Target sequence (a NIPSNAP family containing protein from Actinomadura, possibly one domain of it): MTGVLDTVVLPEPTVEMWLRRWRGEYLPGARERGLRFERMWRCYTGPEQVTVYLLWSLQTAYDFYAMRAAAAADPSVTEFWAATDALAHDRERRVLEEVPCPAG

Starting design (a 75-residue minibinder): MITSEEEFKEAVKEVSKDLNFDPKDKASIEKATEALKYLKSVLSPELFVKLMSEQLSDPRNKGLRDFLEWVARNS

Predicted starting complex, target first:
């Protein structure tokens, strides 16, 4: 299993608006391309600053990079990330490979 | 299709040899895109995972790493 972790550092007043835009503008297209949304967290990380963490999954990193052509062809993807960059202090995306944890 | 560890490491090394990724340089984006297309065509999904987990930490592969990070960030 491959994880994709988004970290978005936002001014606190913008968080609720950003979450609404993410849900309405990015999430449906991402699911159609094969990203499975798993979980979201939020945490205060500085003065009037909230970091949002979003975890996605898919079977392999190969599958993630295979969707690049579809993402590049969808102007809503570019528009969403540009709008996010206009609000956010910083953002990062990591493609992660699962390290199996002994269940016991 | 690449099946041996030696072939895998050599393919990654060859792709990275002259790969200097600059997101402001259209020619460098095109070169990196062709490199990724090639790697997807010759690596099994399993070896592609090894690329991501094992090969991108090598400084000689910095251009490929930077490009893959840029792709992820903008997808």
């Amino acid at each position: 299993m491959t994880g994709v972790l988004d970290t978005v550092v936002l001014p606190e007043p913008t968080v609720e608006m950003w979450l609404r835009r993410w849900r309405g503008e990015y999430l449906p297209g991402a699911r159609e391309r094969g990203l499975r949304f798993e979980r979201m967290w939020r945490c205060y990380t500085g003065p009037e600053q909230v970091t949002v963490y979003l975890l996605w999954s898919l079977q392999t990193a190969y599958d993630f990079y295979a969707m690049r052509a579809a993402a590049a062809a969808d102007p809503s993807v570019t528009e969403f990330w540009a709008a996010t960059d206009a609000l956010a202090h910083d953002r990062e995306r990591r493609v992660l490979e699962e390290v199996p944890c002994p269940a016991g | 299709m690449i099946t041996s560890e030696e072939e895998f490491k050599e393919a990654v090394k060859e792709v990275s040899k002259d790969l200097n990724f600059d997101p402001k340089d259209k020619a460098s984006i095109e070169k990196a895109t062709e490199a990724l297309k090639y790697l997807k065509s010759v690596l099994s999904p399993e070896l592609f995972v090894k690329l991501m987990s094992e090969q991108l930490s090598d400084p000689r592969n910095k251009g490929l790493r930077d490009f893959l990070e840029w792709v992820a960030r903008n997808s």

The target's site combines a helical patch around Tyr62, Tyr65 and Arg68 with a charged region around Asp85 and the strand residues Arg91 and Arg93. The binder meets it with helices 2, 3 and 4 and a short C-terminal tail. All structures and binding effects described here are computed predictions, not measurements. Each trial modifies the baseline, meaning the best design so far, and is compared with it.

## Trial 1

Q: What's the binding verdict on Lys40Arg/Pro45Lys/Ala72Asp/Arg73Asn?

A: Unfavorable: much weaker binding is predicted, and the baseline stays. In the baseline, binder Lys40 and Pro45 rest against target Tyr62, binder Ala72 sits against target Phe64 and Arg93, and binder Arg73 forms a salt bridge with target Asp85. The variant cannot be placed reliably. Losing that bridge or putting a carboxylate beside an aromatic ring could be costly, but neither is tested alone.

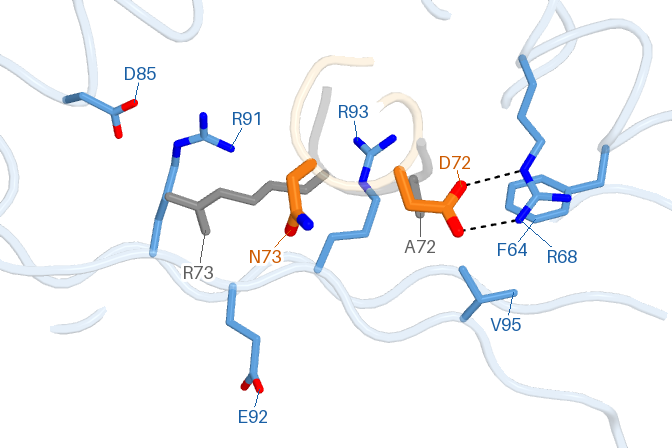
Arg73Asn and Ala72Asp, with old side chains in gray, new ones in orange, and target residues including Phe64, Asp85 and Arg93 in blue. In every panel, a dashed line is a polar contact in that particular model; the text follows the consensus of the predictions, so the two can differ.

## Trial 2

Q: Does Pro45Ser/Leu68Ile improve complementarity with the target?

A: No, predicted binding worsens sharply, so neither replacement is kept. Binder Pro45 lies against target Tyr62 and binder Leu68 against target Tyr65, whereas the variant has no dependable binding geometry. Serine offers less nonpolar surface, and isoleucine branches closer to the helix backbone, so either might disturb the fit around these tyrosines.

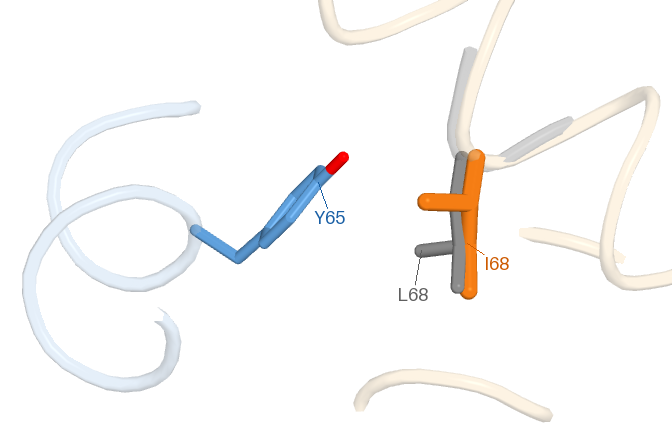
Leu68Ile beside target Tyr65, with the variant laid onto the baseline's pose.

## Trial 3

Q: Does Val49Gly make this design a weaker binder?

A: No, it is predicted to be a stronger one, and it becomes the baseline. Val49, in binder helix 3, touches target Glu97, while glycine makes no lasting target contact. A nonpolar side chain is an indifferent partner for a carboxylate, but the contacts do not really explain the gain.

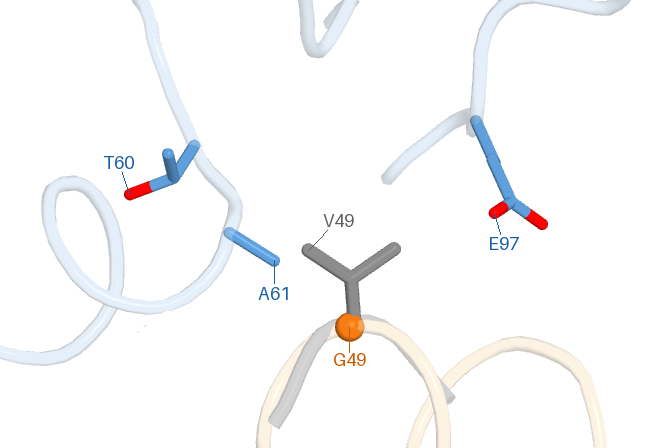
Val49Gly with target Thr60, Ala61 and Glu97.

## Trial 4

Q: Might the Glu69Ile/Val71Ile/Asn74Gly/Ser75His variant be expected to bind more poorly?

A: Yes, far poorer binding is expected, and the baseline stands. Binder Glu69 pairs with target Arg94, and binder Val71 leans on target Tyr65 and Arg68. In the binder's tail, Asn74 and Ser75 hydrogen-bond to that same Arg68. No convincing complex emerges for the variant. The lost charge, a floppier tail or the bulky terminal histidine could each contribute.

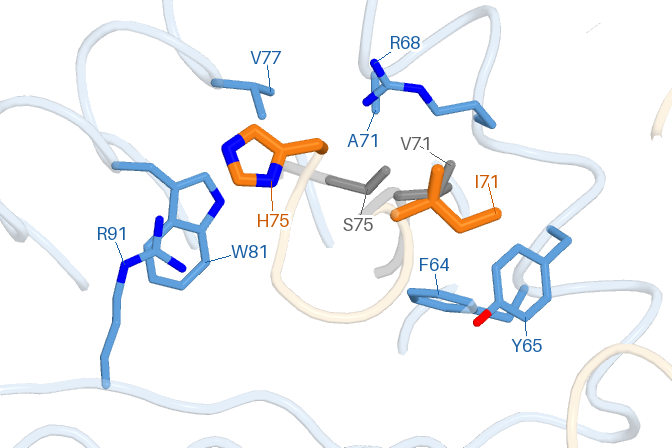
Ser75His and Val71Ile, laid onto the baseline's pose, near target Tyr65, Arg68 and Trp81.

## Trial 5

Q: Is Ala72Pro/Arg73Tyr favorable or unfavorable for binding?

A: Strongly unfavorable in the prediction, so the pair is dropped. In binder helix 4, Ala72 and Arg73 make backbone hydrogen bonds with target Arg93 and Arg91, respectively. The variant's placement is uncertain. Proline may distort this last helical turn, and tyrosine cannot supply the positive charge that pairs with target Asp85.

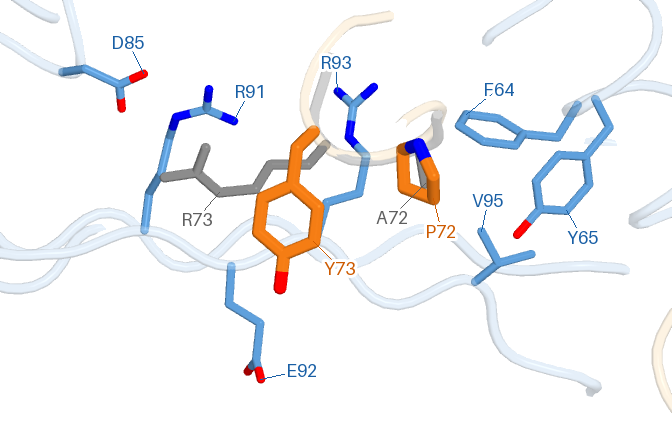
Arg73Tyr and Ala72Pro with target Phe64, Asp85, Arg91 and Arg93.

## Trial 6

Q: What's the binding verdict on Ser53Lys?

A: Indifferent: no real change is predicted, and the baseline keeps serine. Ser53, in binder helix 3, only grazes target Glu97. Lysine lies against it and forms a salt bridge, while binder Leu36 gains contact with target Tyr65. The ion pair may repay little more than the cost of shedding water and ordering a long side chain.

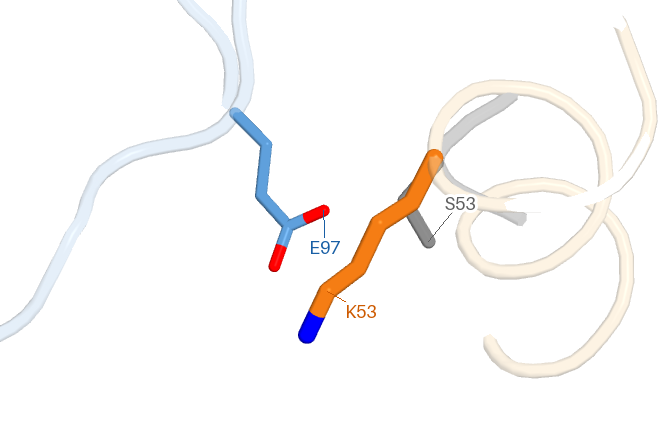
Ser53Lys beside target Glu97.

## Trial 7

Q: Does Lys40Glu/Leu68His/Val71Phe/Arg73Leu improve complementarity at the interface?

A: No, computed binding is much worse, and the baseline remains. Binder Lys40, Leu68 and Val71 all engage target Tyr65, and binder Arg73 pairs with target Asp85. The variant finds no trustworthy pose. It reverses a charge, puts a polar ring at a nonpolar contact, adds bulk and removes a salt bridge partner, so several causes are plausible.

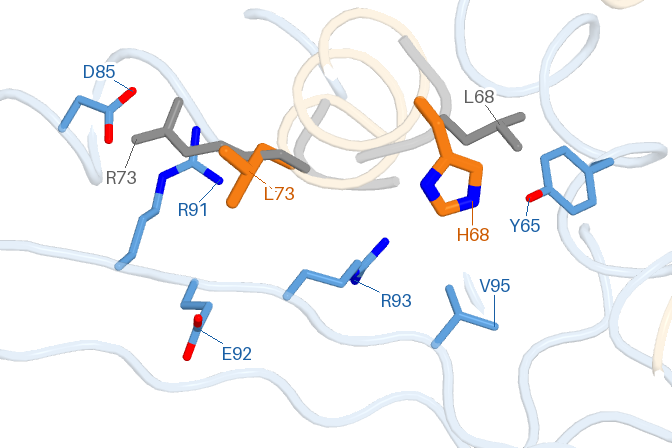
Arg73Leu and Leu68His with target Tyr65, Asp85 and Arg91.

## Trial 8

Q: Does Phe48Tyr/Glu69Met/Ala72Lys/Arg73Met make this design a weaker binder?

A: Yes, it is modelled as far weaker and is set aside. Binder Phe48 nestles among target Ala61, Tyr62 and Tyr65, while binder Glu69 and Arg73 bridge to target Arg94 and Asp85. The new contacts cannot be assigned with confidence. Methionine can preserve neither bridge, and binder Lys72 might be repelled by target Arg93.

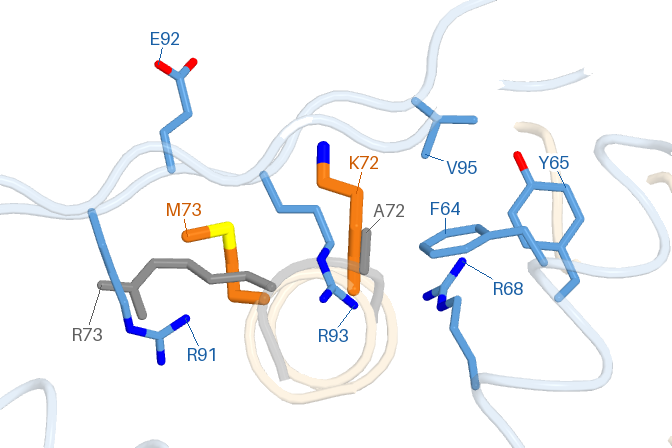
Arg73Met and Ala72Lys with target Phe64, Arg68, Arg91 and Arg93.

## Trial 9

Q: Might the Leu68Asn/Ser75Pro variant be expected to bind more poorly?

A: Yes, much poorer binding is expected, leaving the baseline as it is. Binder Leu68 presses on target Tyr65, and binder Ser75 hydrogen-bonds with target Tyr26 and Arg68. The variant has no well-defined docking. Asparagine is probably a poorer partner for the aromatic ring, while proline removes a hydroxyl and constrains the tail.

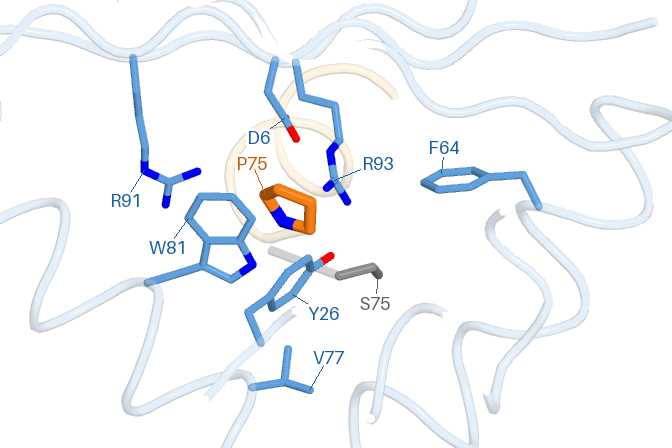
Ser75Pro, laid onto the baseline's pose, near target Tyr26, Trp81 and Arg93.

## Trial 10

Q: Is Lys37Ala/Pro45Lys favorable or unfavorable for binding?

A: Favorable, according to the prediction, and both replacements enter the baseline. Position 37, in binder helix 2, has no persistent target contact before or after. In binder helix 3, Lys45 retains proline's contact with target Tyr62, reaches target Thr60 and forms a salt bridge with target Asp63. That suggests a useful charge match, though an indirect effect of Lys37Ala cannot be excluded. Pro45Lys also appears in trial 1, so a poor combination need not condemn each member.

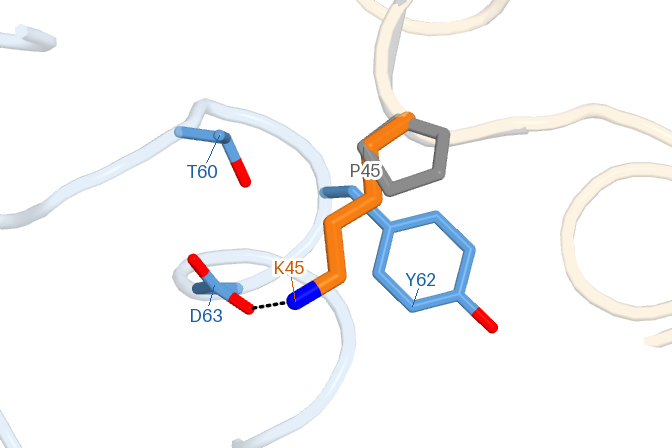
Pro45Lys with target Thr60, Tyr62 and Asp63.

## Trial 11

Q: What's the binding verdict on Thr33Val/Gly49Val/Gln55Pro/Ser57Glu?

A: Favorable: stronger binding is predicted, and all four replacements are carried forward. The pose shifts. Binder Val33 meets target Ala72 and Ala73, where threonine has no regular contact. Binder position 49 goes from brushing target Glu97 to fitting against target Ala61, Tyr62 and Tyr65. Binder loop positions 55 and 57 stay out of steady contact, but could influence the helices' arrangement.

Binder Leu36 now touches target Ala69. Binder Lys40 trades its earlier contacts with target Tyr62 and Tyr65 for a different hydrogen bond to Tyr62 and packing against target Ala66, and binder Lys45 no longer bridges to target Asp63. The valine removed in trial 3 thus returns to more nonpolar surroundings, which may suit it better, although no replacement can be credited alone.

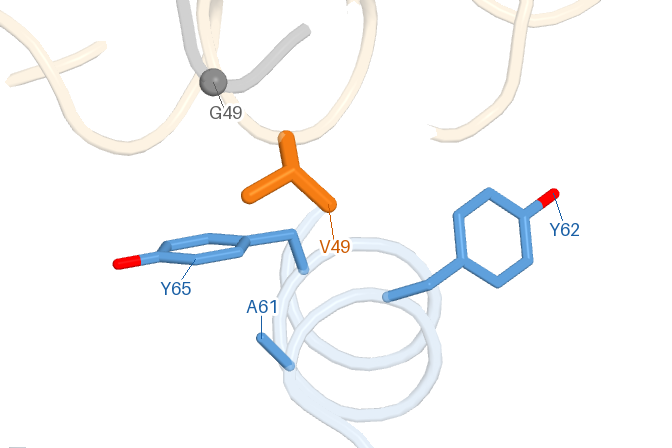
Gly49Val with target Ala61, Tyr62 and Tyr65, the earlier binder laid onto the variant's pose.

## Trial 12

Q: Does Ser53Gly improve complementarity with the target?

A: No, predicted binding is essentially unchanged, and serine stays. In the shifted pose, binder Ser53 rests on target Tyr65, which glycine scarcely reaches. Together with the neutral lysine result in the earlier pose, this suggests that the side chain here contributes little.

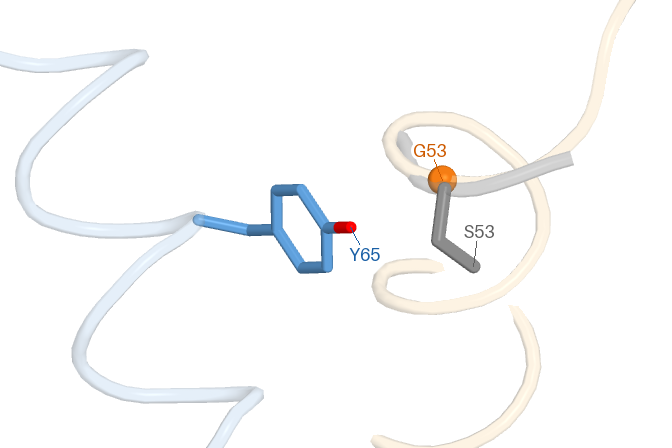
Ser53Gly beside target Tyr65.

## Trial 13

Q: Does Asn74Asp make this design a weaker binder?

A: Yes, much weaker in the prediction, so asparagine is retained. Asn74, in the binder's tail, hydrogen-bonds to target Arg91, while the aspartate variant cannot be positioned with confidence. An acid beside arginine looks attractive, so the contacts do not explain this result. The tail may need a neutral amide, which can donate hydrogen bonds as well as accept them.

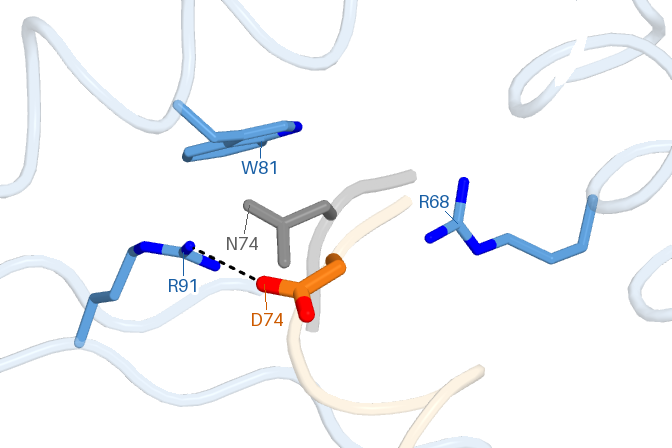
Asn74Asp with target Arg68, Trp81 and Arg91.

## Trial 14

Q: Might the Lys40Arg/Lys45Tyr/Phe67Leu/Ser75Gly variant be expected to bind more poorly?

A: Yes, a large loss is expected, and the baseline holds. Binder Lys40 and Lys45 engage target Tyr62, while binder Phe67 only skims target Ala72. Binder Ser75 lies against target Arg68 and makes backbone hydrogen bonds with target Tyr26 and Arg93. The variant yields no reliable complex. A looser tail or bulkier groups around the tyrosine might be responsible.

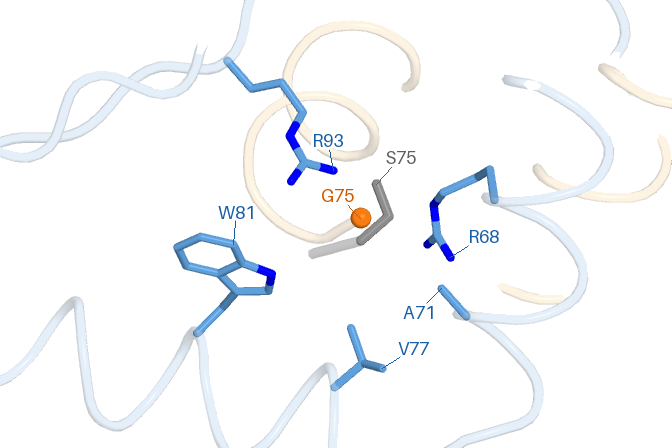
Ser75Gly with target Arg68, Trp81 and Arg93.

## Trial 15

Q: Is Phe67Asn/Trp70Thr/Arg73Gln/Ser75Thr favorable or unfavorable for binding?

A: It is computed to be very unfavorable, and nothing is adopted. In the baseline, binder Trp70 lies on target Thr78, binder Arg73 pairs with target Asp85, and binder Ser75 tucks against target Arg68. The variant's pose is unresolved. Stripping two aromatic side chains and a charge from helix 4 could harm both the binder's own packing and its interface.

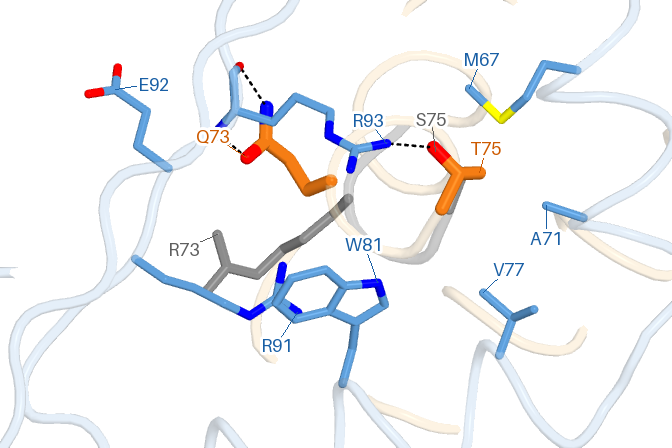
Ser75Thr and Arg73Gln with target Trp81, Arg91 and Arg93.

## Trial 16

Q: What's the binding verdict on Phe48Tyr?

A: Unfavorable: far weaker binding is predicted, so phenylalanine stays in binder helix 3. Either ring sits against target Tyr62 and Tyr65. Tyrosine adds a hydrogen bond to the backbone of target Tyr65, but the one from binder Lys40 to target Tyr62 disappears. The hydroxyl is the only chemical change, so accommodating it in this aromatic patch apparently costs more than its new bond returns.

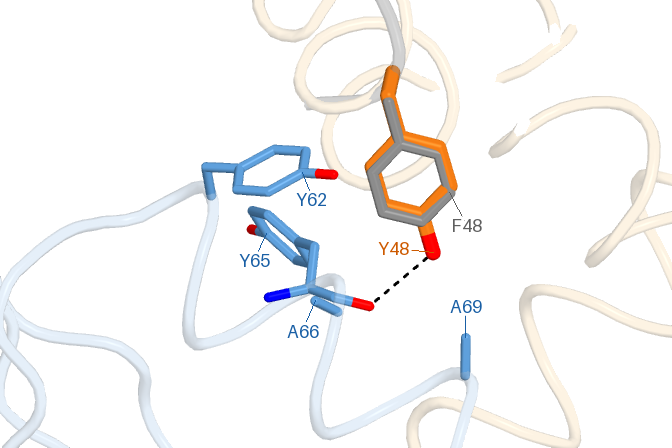
Phe48Tyr with target Tyr62, Tyr65, Ala66 and Ala69.

## Trial 17

Q: Does Lys45Tyr/Val49Ala improve complementarity at the interface?

A: No, modelled binding worsens greatly, and the baseline is kept. Binder Tyr45 preserves lysine's contact with target Tyr62, adds target Thr60 and Ala61, and hydrogen-bonds to the latter's backbone. Binder Ala49, however, gives up valine's packing against the target tyrosines and hardly reaches target Ala61. The bond from binder Lys40 to target Tyr62 also goes. These losses may outweigh the additions, though either replacement could be at fault.

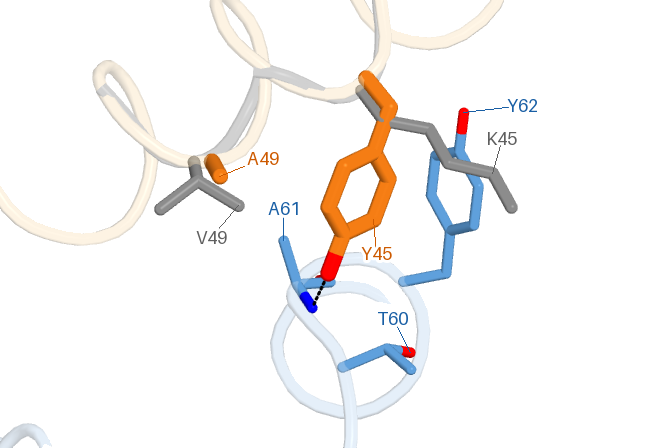
Lys45Tyr and Val49Ala with target Thr60, Ala61 and Tyr62, the earlier binder laid onto the variant's pose.

## Trial 18

Q: Does Leu36Ile/Phe48Tyr/Ser53Asp/Val71Ala make this design a weaker binder?

A: Yes, it is predicted to be much weaker and is not kept. Binder Ile36 still touches target Ala69, and binder Tyr48 and Asp53 add hydrogen bonds to target Tyr65. Binder Ala71 keeps target Arg68 but loses target Ala72. Binder Ile29, Phe67 and Trp70 gain contacts along the target's alanines as binder Val33 leaves them. Once more, binder Lys40 loses its bond to target Tyr62. Given trial 16, Phe48Tyr could suffice to explain the decline.

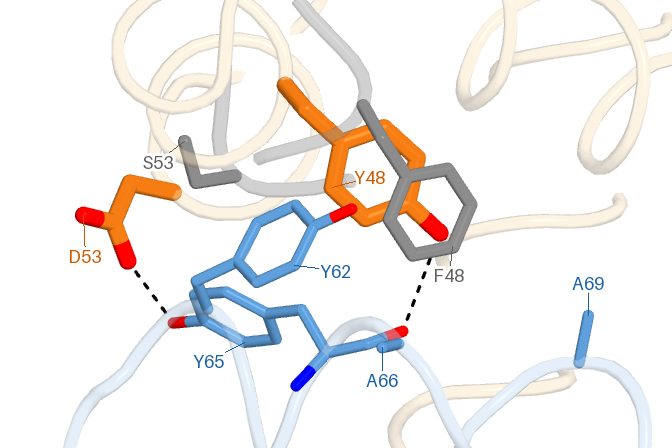
Phe48Tyr and Ser53Asp with target Tyr62, Tyr65, Ala66 and Ala69.

## Trial 19

Q: Might the Met52Ile/Arg73Tyr variant be expected to bind more poorly?

A: Yes, far poorer binding is expected, and the baseline is unchanged. Binder Met52 lies across target Tyr65 and Arg68. Binder Arg73 bridges to target Asp85 and hydrogen-bonds to the backbone of target Arg91, despite that residue's like charge. The variant has no credible pose. Isoleucine may lack methionine's flexible reach, and tyrosine forfeits the salt bridge.

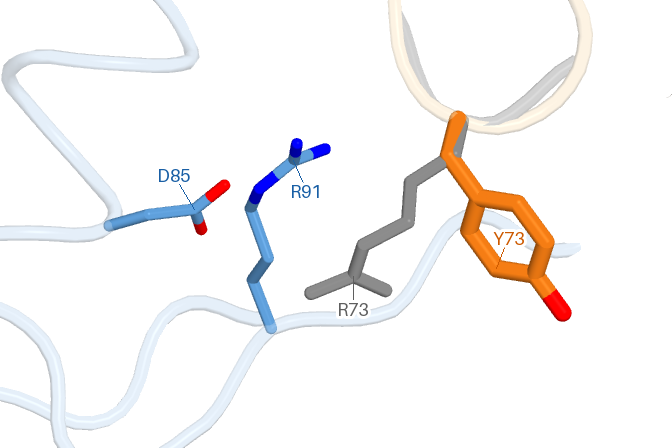
Arg73Tyr with target Asp85 and Arg91.

## What this target wants

The best design comes from trial 11 and is predicted to bind far better than the start. Its net replacements are Thr33Val/Lys37Ala/Pro45Lys/Gln55Pro/Ser57Glu, position 49 having returned to valine.

Final design: MITSEEEFKEAVKEVSKDLNFDPKDKASIEKAVEALAYLKSVLSKELFVKLMSEPLEDPRNKGLRDFLEWVARNS

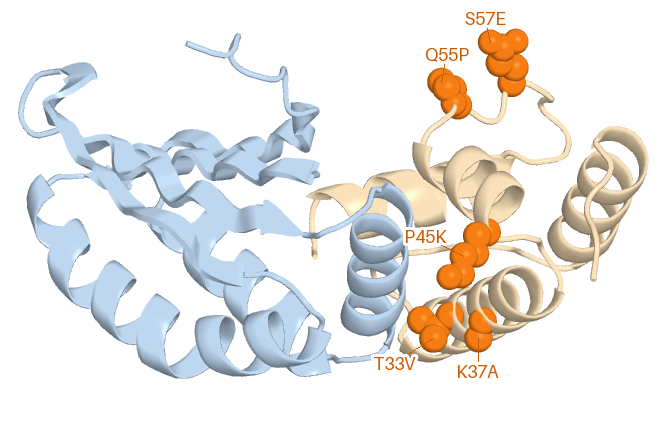
The whole final complex, with the target in pale blue, the binder in pale orange and side chains that differ from the start as orange spheres.

The predictions favor nonpolar cover for the target's helical patch. Binder Phe48, Val49 and Met52 gather around target Tyr65, while binder Val33 and Leu36 cover the surface formed by target Ala69, Ala72 and Ala73. They also favor keeping binder Lys40 and Lys45 beside target Tyr62, with the Lys40 hydrogen bond intact.

At the charged region, the favored binder ends in Ala72, Arg73, Asn74 and Ser75: a small side chain, a positive partner for target Asp85, a neutral amide for target Arg91 and a compact polar terminus. Every variant replacing binder Arg73 or Ser75 fares badly, though always alongside other replacements.

The clearest things to avoid, each computed in isolation, are a hydroxyl on the binder's ring at position 48 and an aspartate at its position 74. Binder position 53 appears tolerant. Overall, the predictions favor preserving nonpolar packing and the tail's polar contacts over simply adding hydrogen bonds or salt bridges.